Interviewer: How does a small protein cover a patch of oily side chains while also accommodating the charges and backbone groups around it? That is the problem on the Spore germination GerAC-like C-terminal domain-containing protein from Paenibacillus endophyticus.

The target is: MVIVGSKLNYRFSKDNKSPKVTIHLTIKGEILDSMGIHFPTQEQRMIKDRFEKDLEKEGMDLFQIFIKEGIDPLGIGDFVRSKTRKWEGKVWKLEYQTLNVRLIVKVNLTETGIRK

The starting 63-residue minibinder is: MSEKARLPARGILIVPLFASNPDRAERFKEEIEKIKELSDEEKRALRKGVDRAERIAEAQRNQ

Predicted starting complex, target first:
């Protein structure tokens, strides 16, 4: 599988307790010719699902590192600010350290001809 | 050993995380170097993922 594109969509939920951000990562993948063999749809789905779950697990670990280091490479803070009327930076800095982040990965596979 | 045998999933994950956001990819390169929790090898994996993300973003713009 070759990654040819992606899309990130953030969802913000705010309740009385703490903010929660869900990150939807959609990956566009292409299946290159695997010795000319067409994989059955069920096997492709199983491989896709496993890849999605592996990436979700690694993403959760990576995001904990970002939070611990106090960095925000994905711009989650900018997104939350755009959705918050009374946003304050120093409040957000504290909330970020305990932010409930969920990563959901969706892989869209296309079977295309042989690519170089 | 296992680190040398294959790129950690973190490096693979970085590719799609930044492929649609190359502006943040450039900023992240600087932040990688400051992450104390990561070994030099892990930082290298993240940098490779960012570089690949930028190539994908550029290729998509040429469509």
């Amino acid at each position: 599988m070759v990654i040819v594109g992606s899309k990130l969509n953030y969802r913000f939920s705010k309740d009385n307790k703490s903010p929660k951000v869900t990150i939807h990562l959609t990956i566009k993948g292409e299946i290159l010719d695997s010795m000319g063999i067409h994989f059955p749809t069920q096997e492709q789905r199983m491989i896709k699902d496993r890849f999605e779950k592996d990436l979700e697990k690694e993403g959760m670990d990576l995001f904990q590192i970002f939070i611990k280091e106090g960095i925000d490479p994905l711009g989650i803070g900018d997104f939350v600010r755009s959705k918050t009327r009374k946003w304050e930076g120093k409040v957000w800095k504290l909330e970020y350290q305990t932010l409930n982040v969920r990563l959901i990965v969706k892989v869209n596979l296309t079977e295309t001809g042989i690519r170089k | 050993m296992s680190e040398k045998a294959r790129l950690p999933a973190r490096g693979i994950l970085i590719v799609p995380l930044f492929a649609s956001n190359p502006d943040r990819a450039e900023r992240f390169k600087e932040e990688i170097e400051k992450i104390k929790e990561l070994s030099d090898e892990e930082k290298r994996a993240l940098r490779k993922g960012v570089d690949r993300a930028e190539r994908i973003a550029e290729a998509q713009r040429n469509q």

Designer: Every structure and outcome here is computed, and none is a measurement of binding.

Interviewer: Binder Pro16 touches target Ile3, Leu25 and Ile27, and binder Glu31 touches target Ile71. Is p.Pro16Ile with p.Glu31Gln likely to harm binding?

Designer: Yes, harm is predicted. Both keep their partners, but binder Val15 and Ile56 lose target Ile3. The bulkier isoleucine may crowd them away.

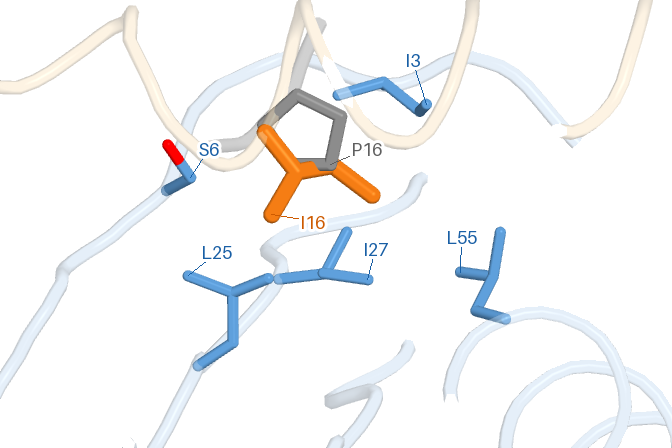
The p.Pro16Ile change, old side chain gray and new orange, with target Ile3, Leu25 and Ile27 in blue. These views use one predicted model apiece and draw its polar contacts as dashes; the description keeps to bonds found in a majority of the models.

Interviewer: Binder Arg10 forms a salt bridge with target Glu58, and binder Ile12 meets target Phe51. Would one anticipate weaker binding from p.Arg10Tyr with p.Ile12Val?

Designer: Yes, weaker binding is expected. Tyrosine touches target Glu58 and Leu62, while valine moves to target Ile3 and Ile27. Losing the charge pair and a backbone hydrogen bond to target Ser6 may explain it.

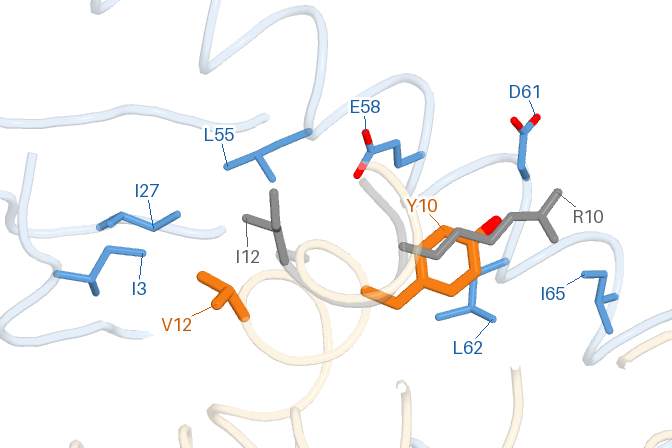
The p.Arg10Tyr and p.Ile12Val changes with target Ile3, Ile27, Glu58 and Leu62.

Interviewer: Binder Ala9 touches target Glu58, while binder Arg24 and Glu37 pair with target Asp78 and Lys68. What happens with p.Ala9Glu, p.Arg24Met and p.Glu37Asp?

Designer: Predicted binding stays about level, so the starting design remains the running best. Both salt bridges go, but the pose shifts and binder Ser20 engages target Ser6 and Lys7, perhaps compensating.

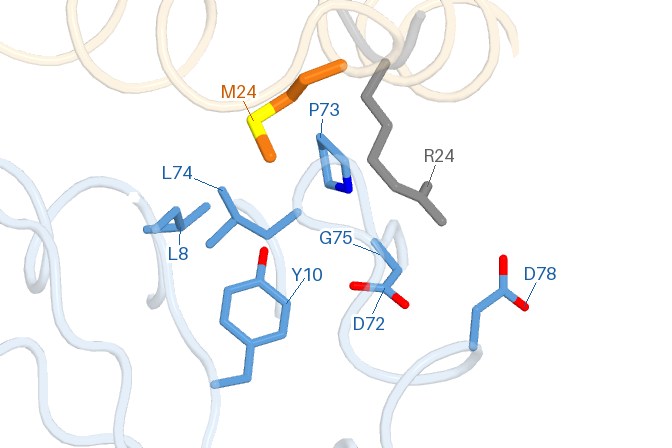
The p.Arg24Met change with target Leu74 and Asp78.

Interviewer: Binder Ala9 and Pro16 contact the target from the first helix, and binder Phe28 meets target Phe66 and Pro73 from the second. Are p.Ala9Trp, p.Pro16Tyr and p.Phe28Ile likely to hurt?

Designer: Yes, severe harm is predicted. No reliable complex emerges, so crowding by the new rings is only a guess.

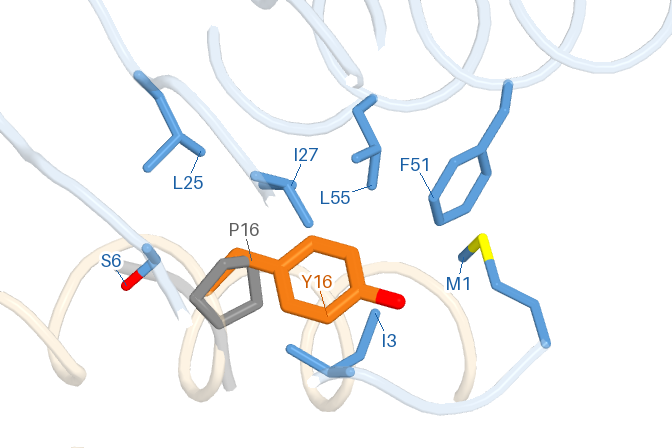
The p.Pro16Tyr change with target Ile3, Leu25 and Ile27.

Interviewer: Binder Pro16 lies against the target's strands, and binder Gln60, in the third helix, grazes target Val4. Would one anticipate weaker binding from p.Pro16Ala with p.Gln60Asn?

Designer: No, better binding is expected, and both changes carry forward. Alanine retains target Leu25, Ile27 and the backbone bond to Ser6, while asparagine hydrogen-bonds to the backbone of target Val4. That bond may help, as may a small residue that suits a helix better than proline.

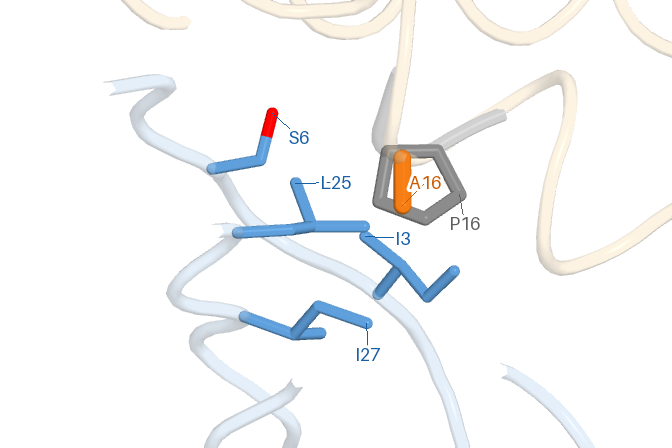
The p.Pro16Ala change with target Ser6, Leu25 and Ile27.

Interviewer: Beside binder Ala16, Val15 touches target Ile3, while binder Ile35 meets target Glu69 and Ile71. What happens with p.Val15Ala, p.Ala16Met and p.Ile35Leu?

Designer: Modelled binding goes down. Methionine reaches target Ile3, but binder positions 12, 15 and 56 lose it, and the leucine misses target Ile71. Bulk at binder position 16 again looks unwelcome, though it is not isolated.

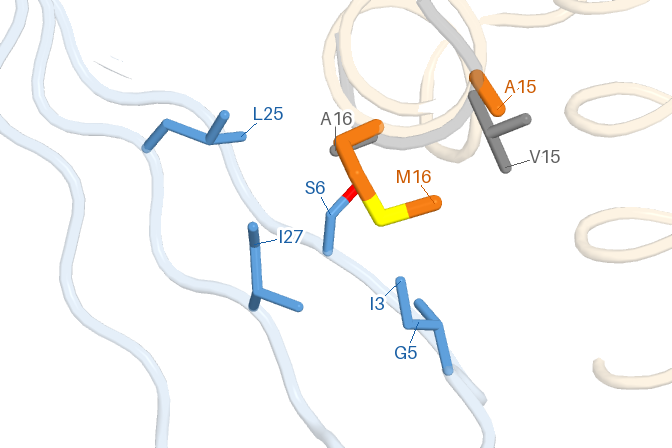
The p.Ala16Met and p.Val15Ala changes with target Ile3, Leu25 and Ile27.

Interviewer: Binder Ser20 brushes target Ser6 and Leu8, and binder Glu31 rests on target Ile71. Is p.Ser20Leu with p.Glu31Arg likely to be harmful?

Designer: Yes, the predicted loss is large. The binder has no dependable placement, so contacts cannot say which change is responsible.

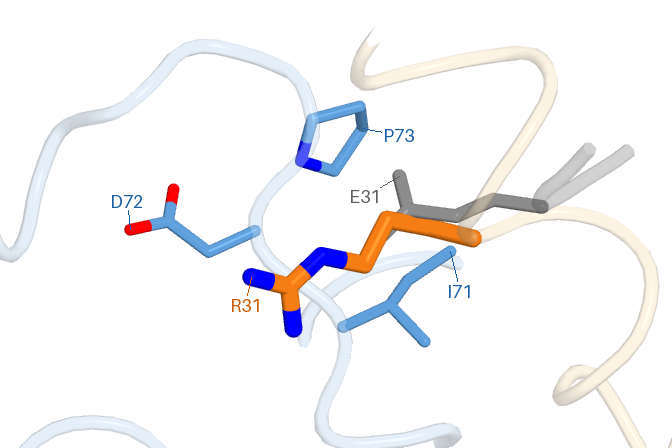
The p.Glu31Arg change with target Ile71, Asp72 and Pro73.

Interviewer: Binder Ala9 only skims target Leu55 and Glu58, as binder Lys34 does target Glu69. Would p.Ala9Ile with p.Lys34Ser be expected to bind less well than the running best?

Designer: No, one would anticipate better binding, and both are kept. Isoleucine settles against target Asp54, Leu55 and Glu58, plausibly filling space along that helix that alanine leaves open. The serine stays peripheral.

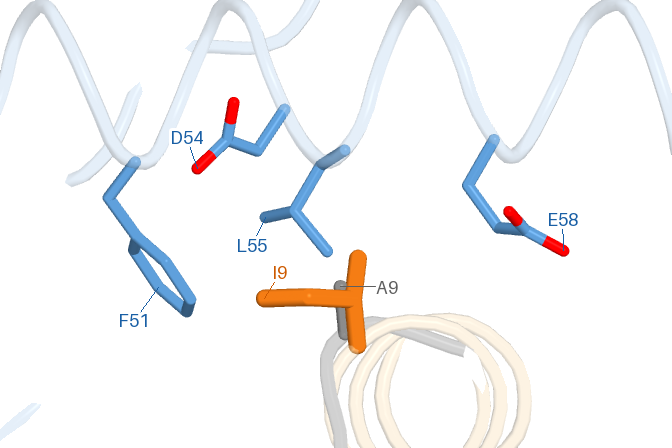
The p.Ala9Ile change with target Asp54, Leu55 and Glu58.

Interviewer: Binder Ile14 touches target Leu62, and binder Arg24, in a loop, pairs with target Asp78. What happens with p.Ile14Phe and p.Arg24Thr?

Designer: Computed binding falls sharply. Phenylalanine keeps target Leu62, but threonine cannot form the salt bridge. An earlier variant tolerates losing that bridge, so disturbed packing along the binder's first helix may contribute.

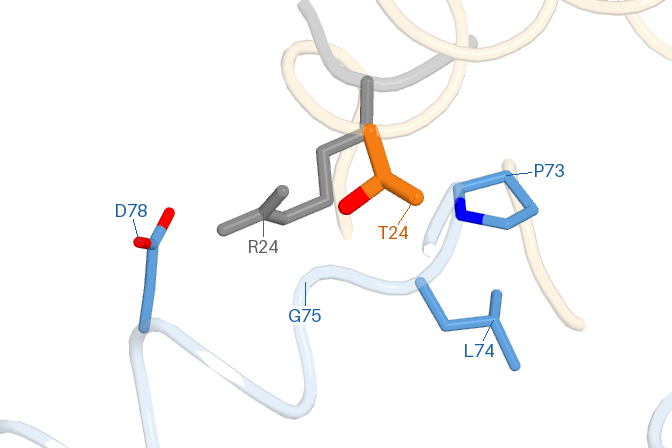
The p.Arg24Thr change with target Pro73, Leu74 and Asp78.

Interviewer: Binder Glu31 touches target Ile71, while binder Glu33 has no lasting partner. Is p.Glu31Gln with p.Glu33Asp likely to hurt?

Designer: No, the pair is predicted to be neutral and is not kept. Glutamine preserves the contact, suggesting that it needs no negative charge.

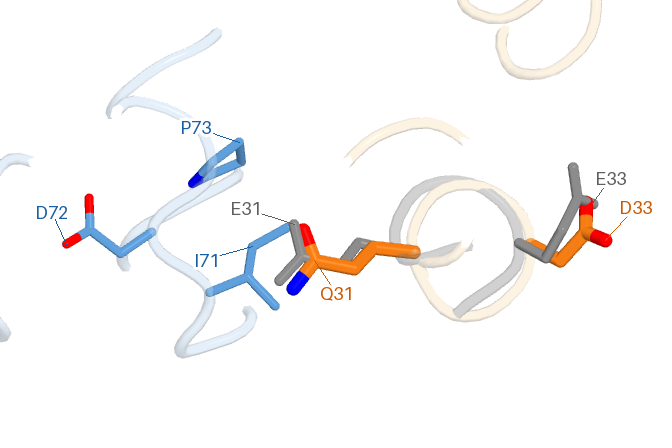
The p.Glu31Gln and p.Glu33Asp changes with target Ile71.

Interviewer: Binder Ile12 meets target Phe51 and Leu55, while binder Val50 lacks a regular target contact. Would one anticipate weaker binding from p.Ile12Ser with p.Val50Ala?

Designer: No, comparable binding is expected, and the running best stands. Serine still touches target Phe51, so a large oily side chain seems dispensable here.

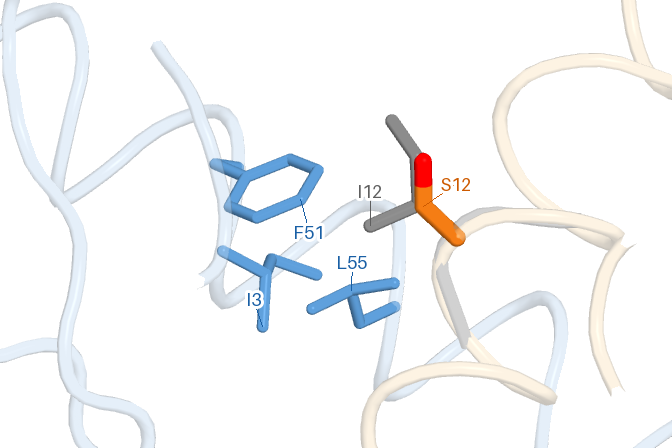
The p.Ile12Ser change with target Phe51 and Leu55.

Interviewer: In the second helix, binder Glu31 meets target Ile71 and binder Ser34 grazes target Glu69. What happens with p.Glu31Asp and p.Ser34Pro?

Designer: Predicted binding drops. Aspartate keeps its partner, but proline has none, and binder Leu13 and Ile14 lose contacts. Both new residues are poor helix formers, which may unsettle the fold.

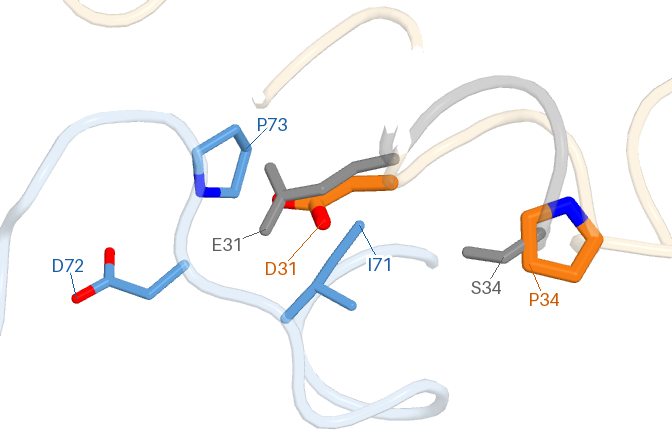
The p.Glu31Asp and p.Ser34Pro changes with target Ile71 and Pro73.

Interviewer: Binder Leu17 lies against target Phe63 and Leu74, while binder Glu31 and Glu37 meet target Ile71 and Lys68. Are p.Leu17Lys, p.Glu31Gln and p.Glu37Gln likely to be harmful?

Designer: Yes, very harmful in the prediction. Lysine hydrogen-bonds to the backbone of target Leu74 but brings charge into oily surroundings, a probable cost. The salt bridge to target Lys68 also disappears.

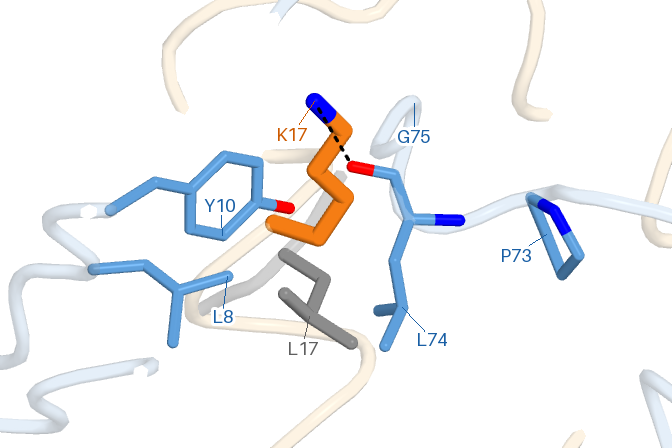
The p.Leu17Lys change, with the old binder laid onto the new pose, beside target Leu8 and Leu74.

Interviewer: Binder Arg6 and Glu37 pair with target Glu58 and Lys68, and binder Ala19 brushes target Ser6. Would one anticipate weaker binding from p.Arg6Trp, p.Ala19Glu and p.Glu37Trp?

Designer: Yes, far weaker binding is expected. Trading charge pairs for bulky rings may be responsible, but the complex is too uncertain to tell.

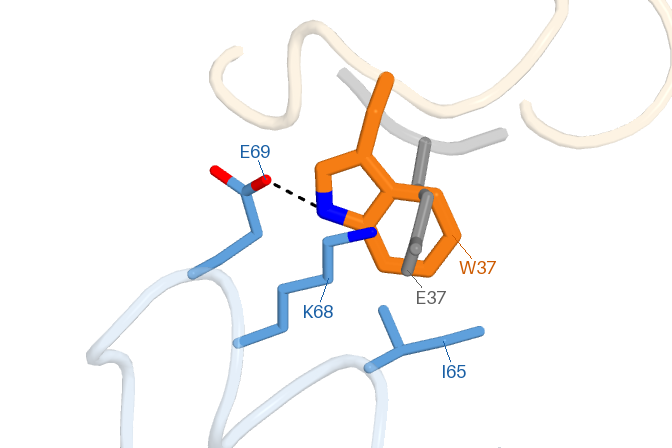
The p.Glu37Trp change with target Ile65, Lys68 and Glu69.

Interviewer: Binder Ile9 covers target Asp54, Leu55 and Glu58, while binder Lys36 and Glu37 engage target Glu69 and Lys68. What happens with p.Ile9Ala, p.Lys36Val and p.Glu37Lys?

Designer: Modelled binding declines. Valine preserves the backbone bond to target Glu69, but alanine reaches only target Glu58, and the new lysine sits near target Lys68. Lost packing and repulsion could both matter.

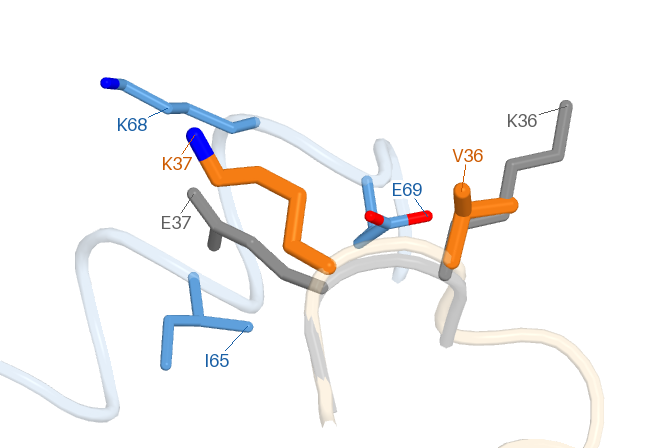
The p.Glu37Lys and p.Lys36Val changes with target Lys68 and Glu69.

Interviewer: Binder Ile14 and Val15 touch target Leu62 and Ile3, and binder Ser20 skims target Ser6 and Leu8. Are p.Ile14Leu, p.Val15Ile and p.Ser20Asp likely to hurt?

Designer: Yes, a loss is predicted. Isoleucine retains target Ile3 and aspartate meets target Ser6, but leucine scarcely reaches target Leu62. Its different branching may fit less well.

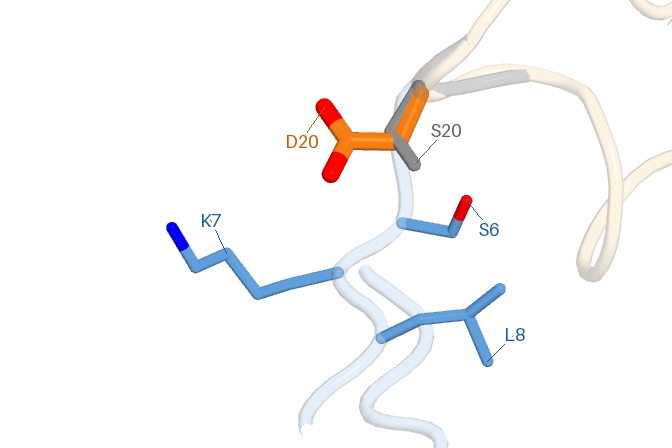
The p.Ser20Asp change with target Ser6, Lys7 and Leu8.

Interviewer: Binder Ile12 meets target Phe51 and Leu55, binder Ser20 grazes a target strand, and binder Ala53 has no steady partner. Would one anticipate weaker binding from p.Ile12Ser, p.Ser20His and p.Ala53Gly?

Designer: No, better binding is expected, and all three carry forward. Histidine lies against target Lys7 and Leu8, with hydrogen bonds to target Ser6 and the Leu8 backbone. A ring that both packs and bonds plausibly suits this strand, though no variant isolates it.

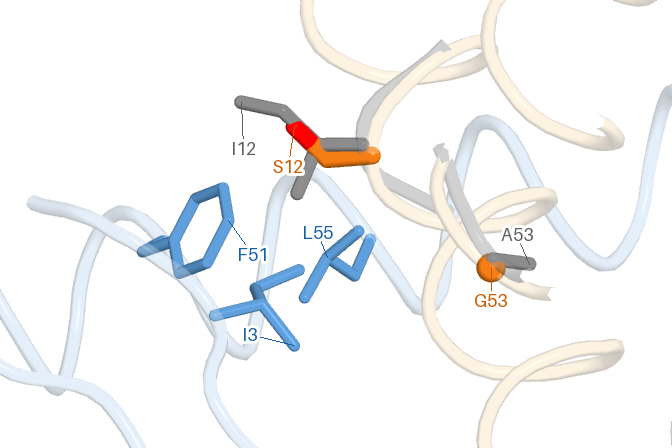
The p.Ile12Ser and p.Ala53Gly changes with target Ile3, Phe51 and Leu55.

Interviewer: Binder Leu13 touches target Phe63, and binder Glu37 meets target Ile65 and Lys68. What happens with p.Leu13Ala and p.Glu37Asp?

Designer: Computed binding goes down. Alanine contacts target Glu58 instead, and aspartate keeps the salt bridge but loses target Ile65. The shorter side chains probably cover less oily surface.

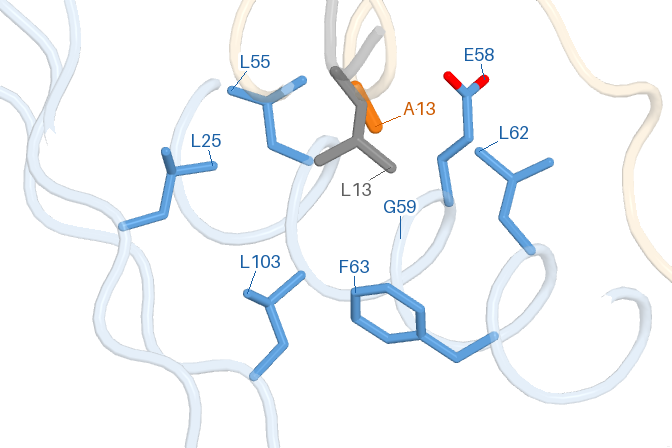
The p.Leu13Ala change with target Glu58 and Phe63.

Interviewer: Which design comes out best overall?

Designer: The one carrying p.Ala9Ile, p.Ile12Ser, p.Pro16Ala, p.Ser20His, p.Lys34Ser, p.Ala53Gly and p.Gln60Asn. It is predicted to bind far better than the start, with a confidently modelled interface.

Its sequence is: MSEKARLPIRGSLIVALFAHNPDRAERFKEEIESIKELSDEEKRALRKGVDRGERIAEANRNQ

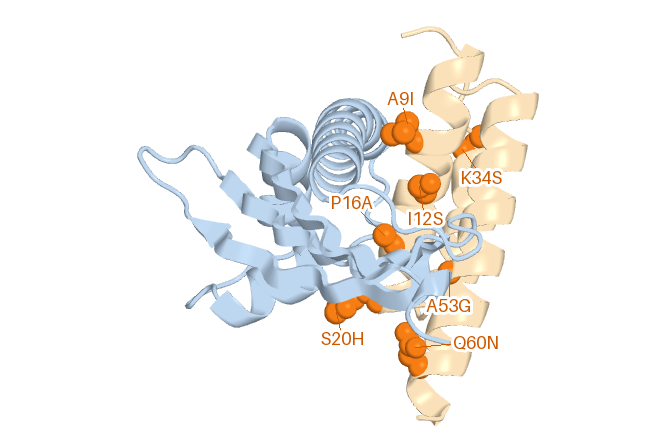
The final complex, target pale blue and binder pale orange, with side chains that differ from the start as orange spheres.

Interviewer: What does this target want from a binder?

Designer: The predictions favor a first helix with an oily face, setting binder Ile9, Leu13 and Ile14 against the target helix and binder Leu17 against target Leu8 and Leu74. Along the target strands, they favor the binder's small Ala16 and its hydrogen-bonding His20 and Asn60. Binder Phe28 and Ile35 cover target Phe66 and Ile71, while binder Arg10, Arg24 and Glu37 complement target Glu58, Asp78 and Lys68, although not every bridge appears essential.

Because the changes come in groups, the cautions are inferences. In the binder, the predictions favor avoiding bulk at 16, charge at 17, a positive charge at 37, proline at 34 and shortened side chains at 9 and 13.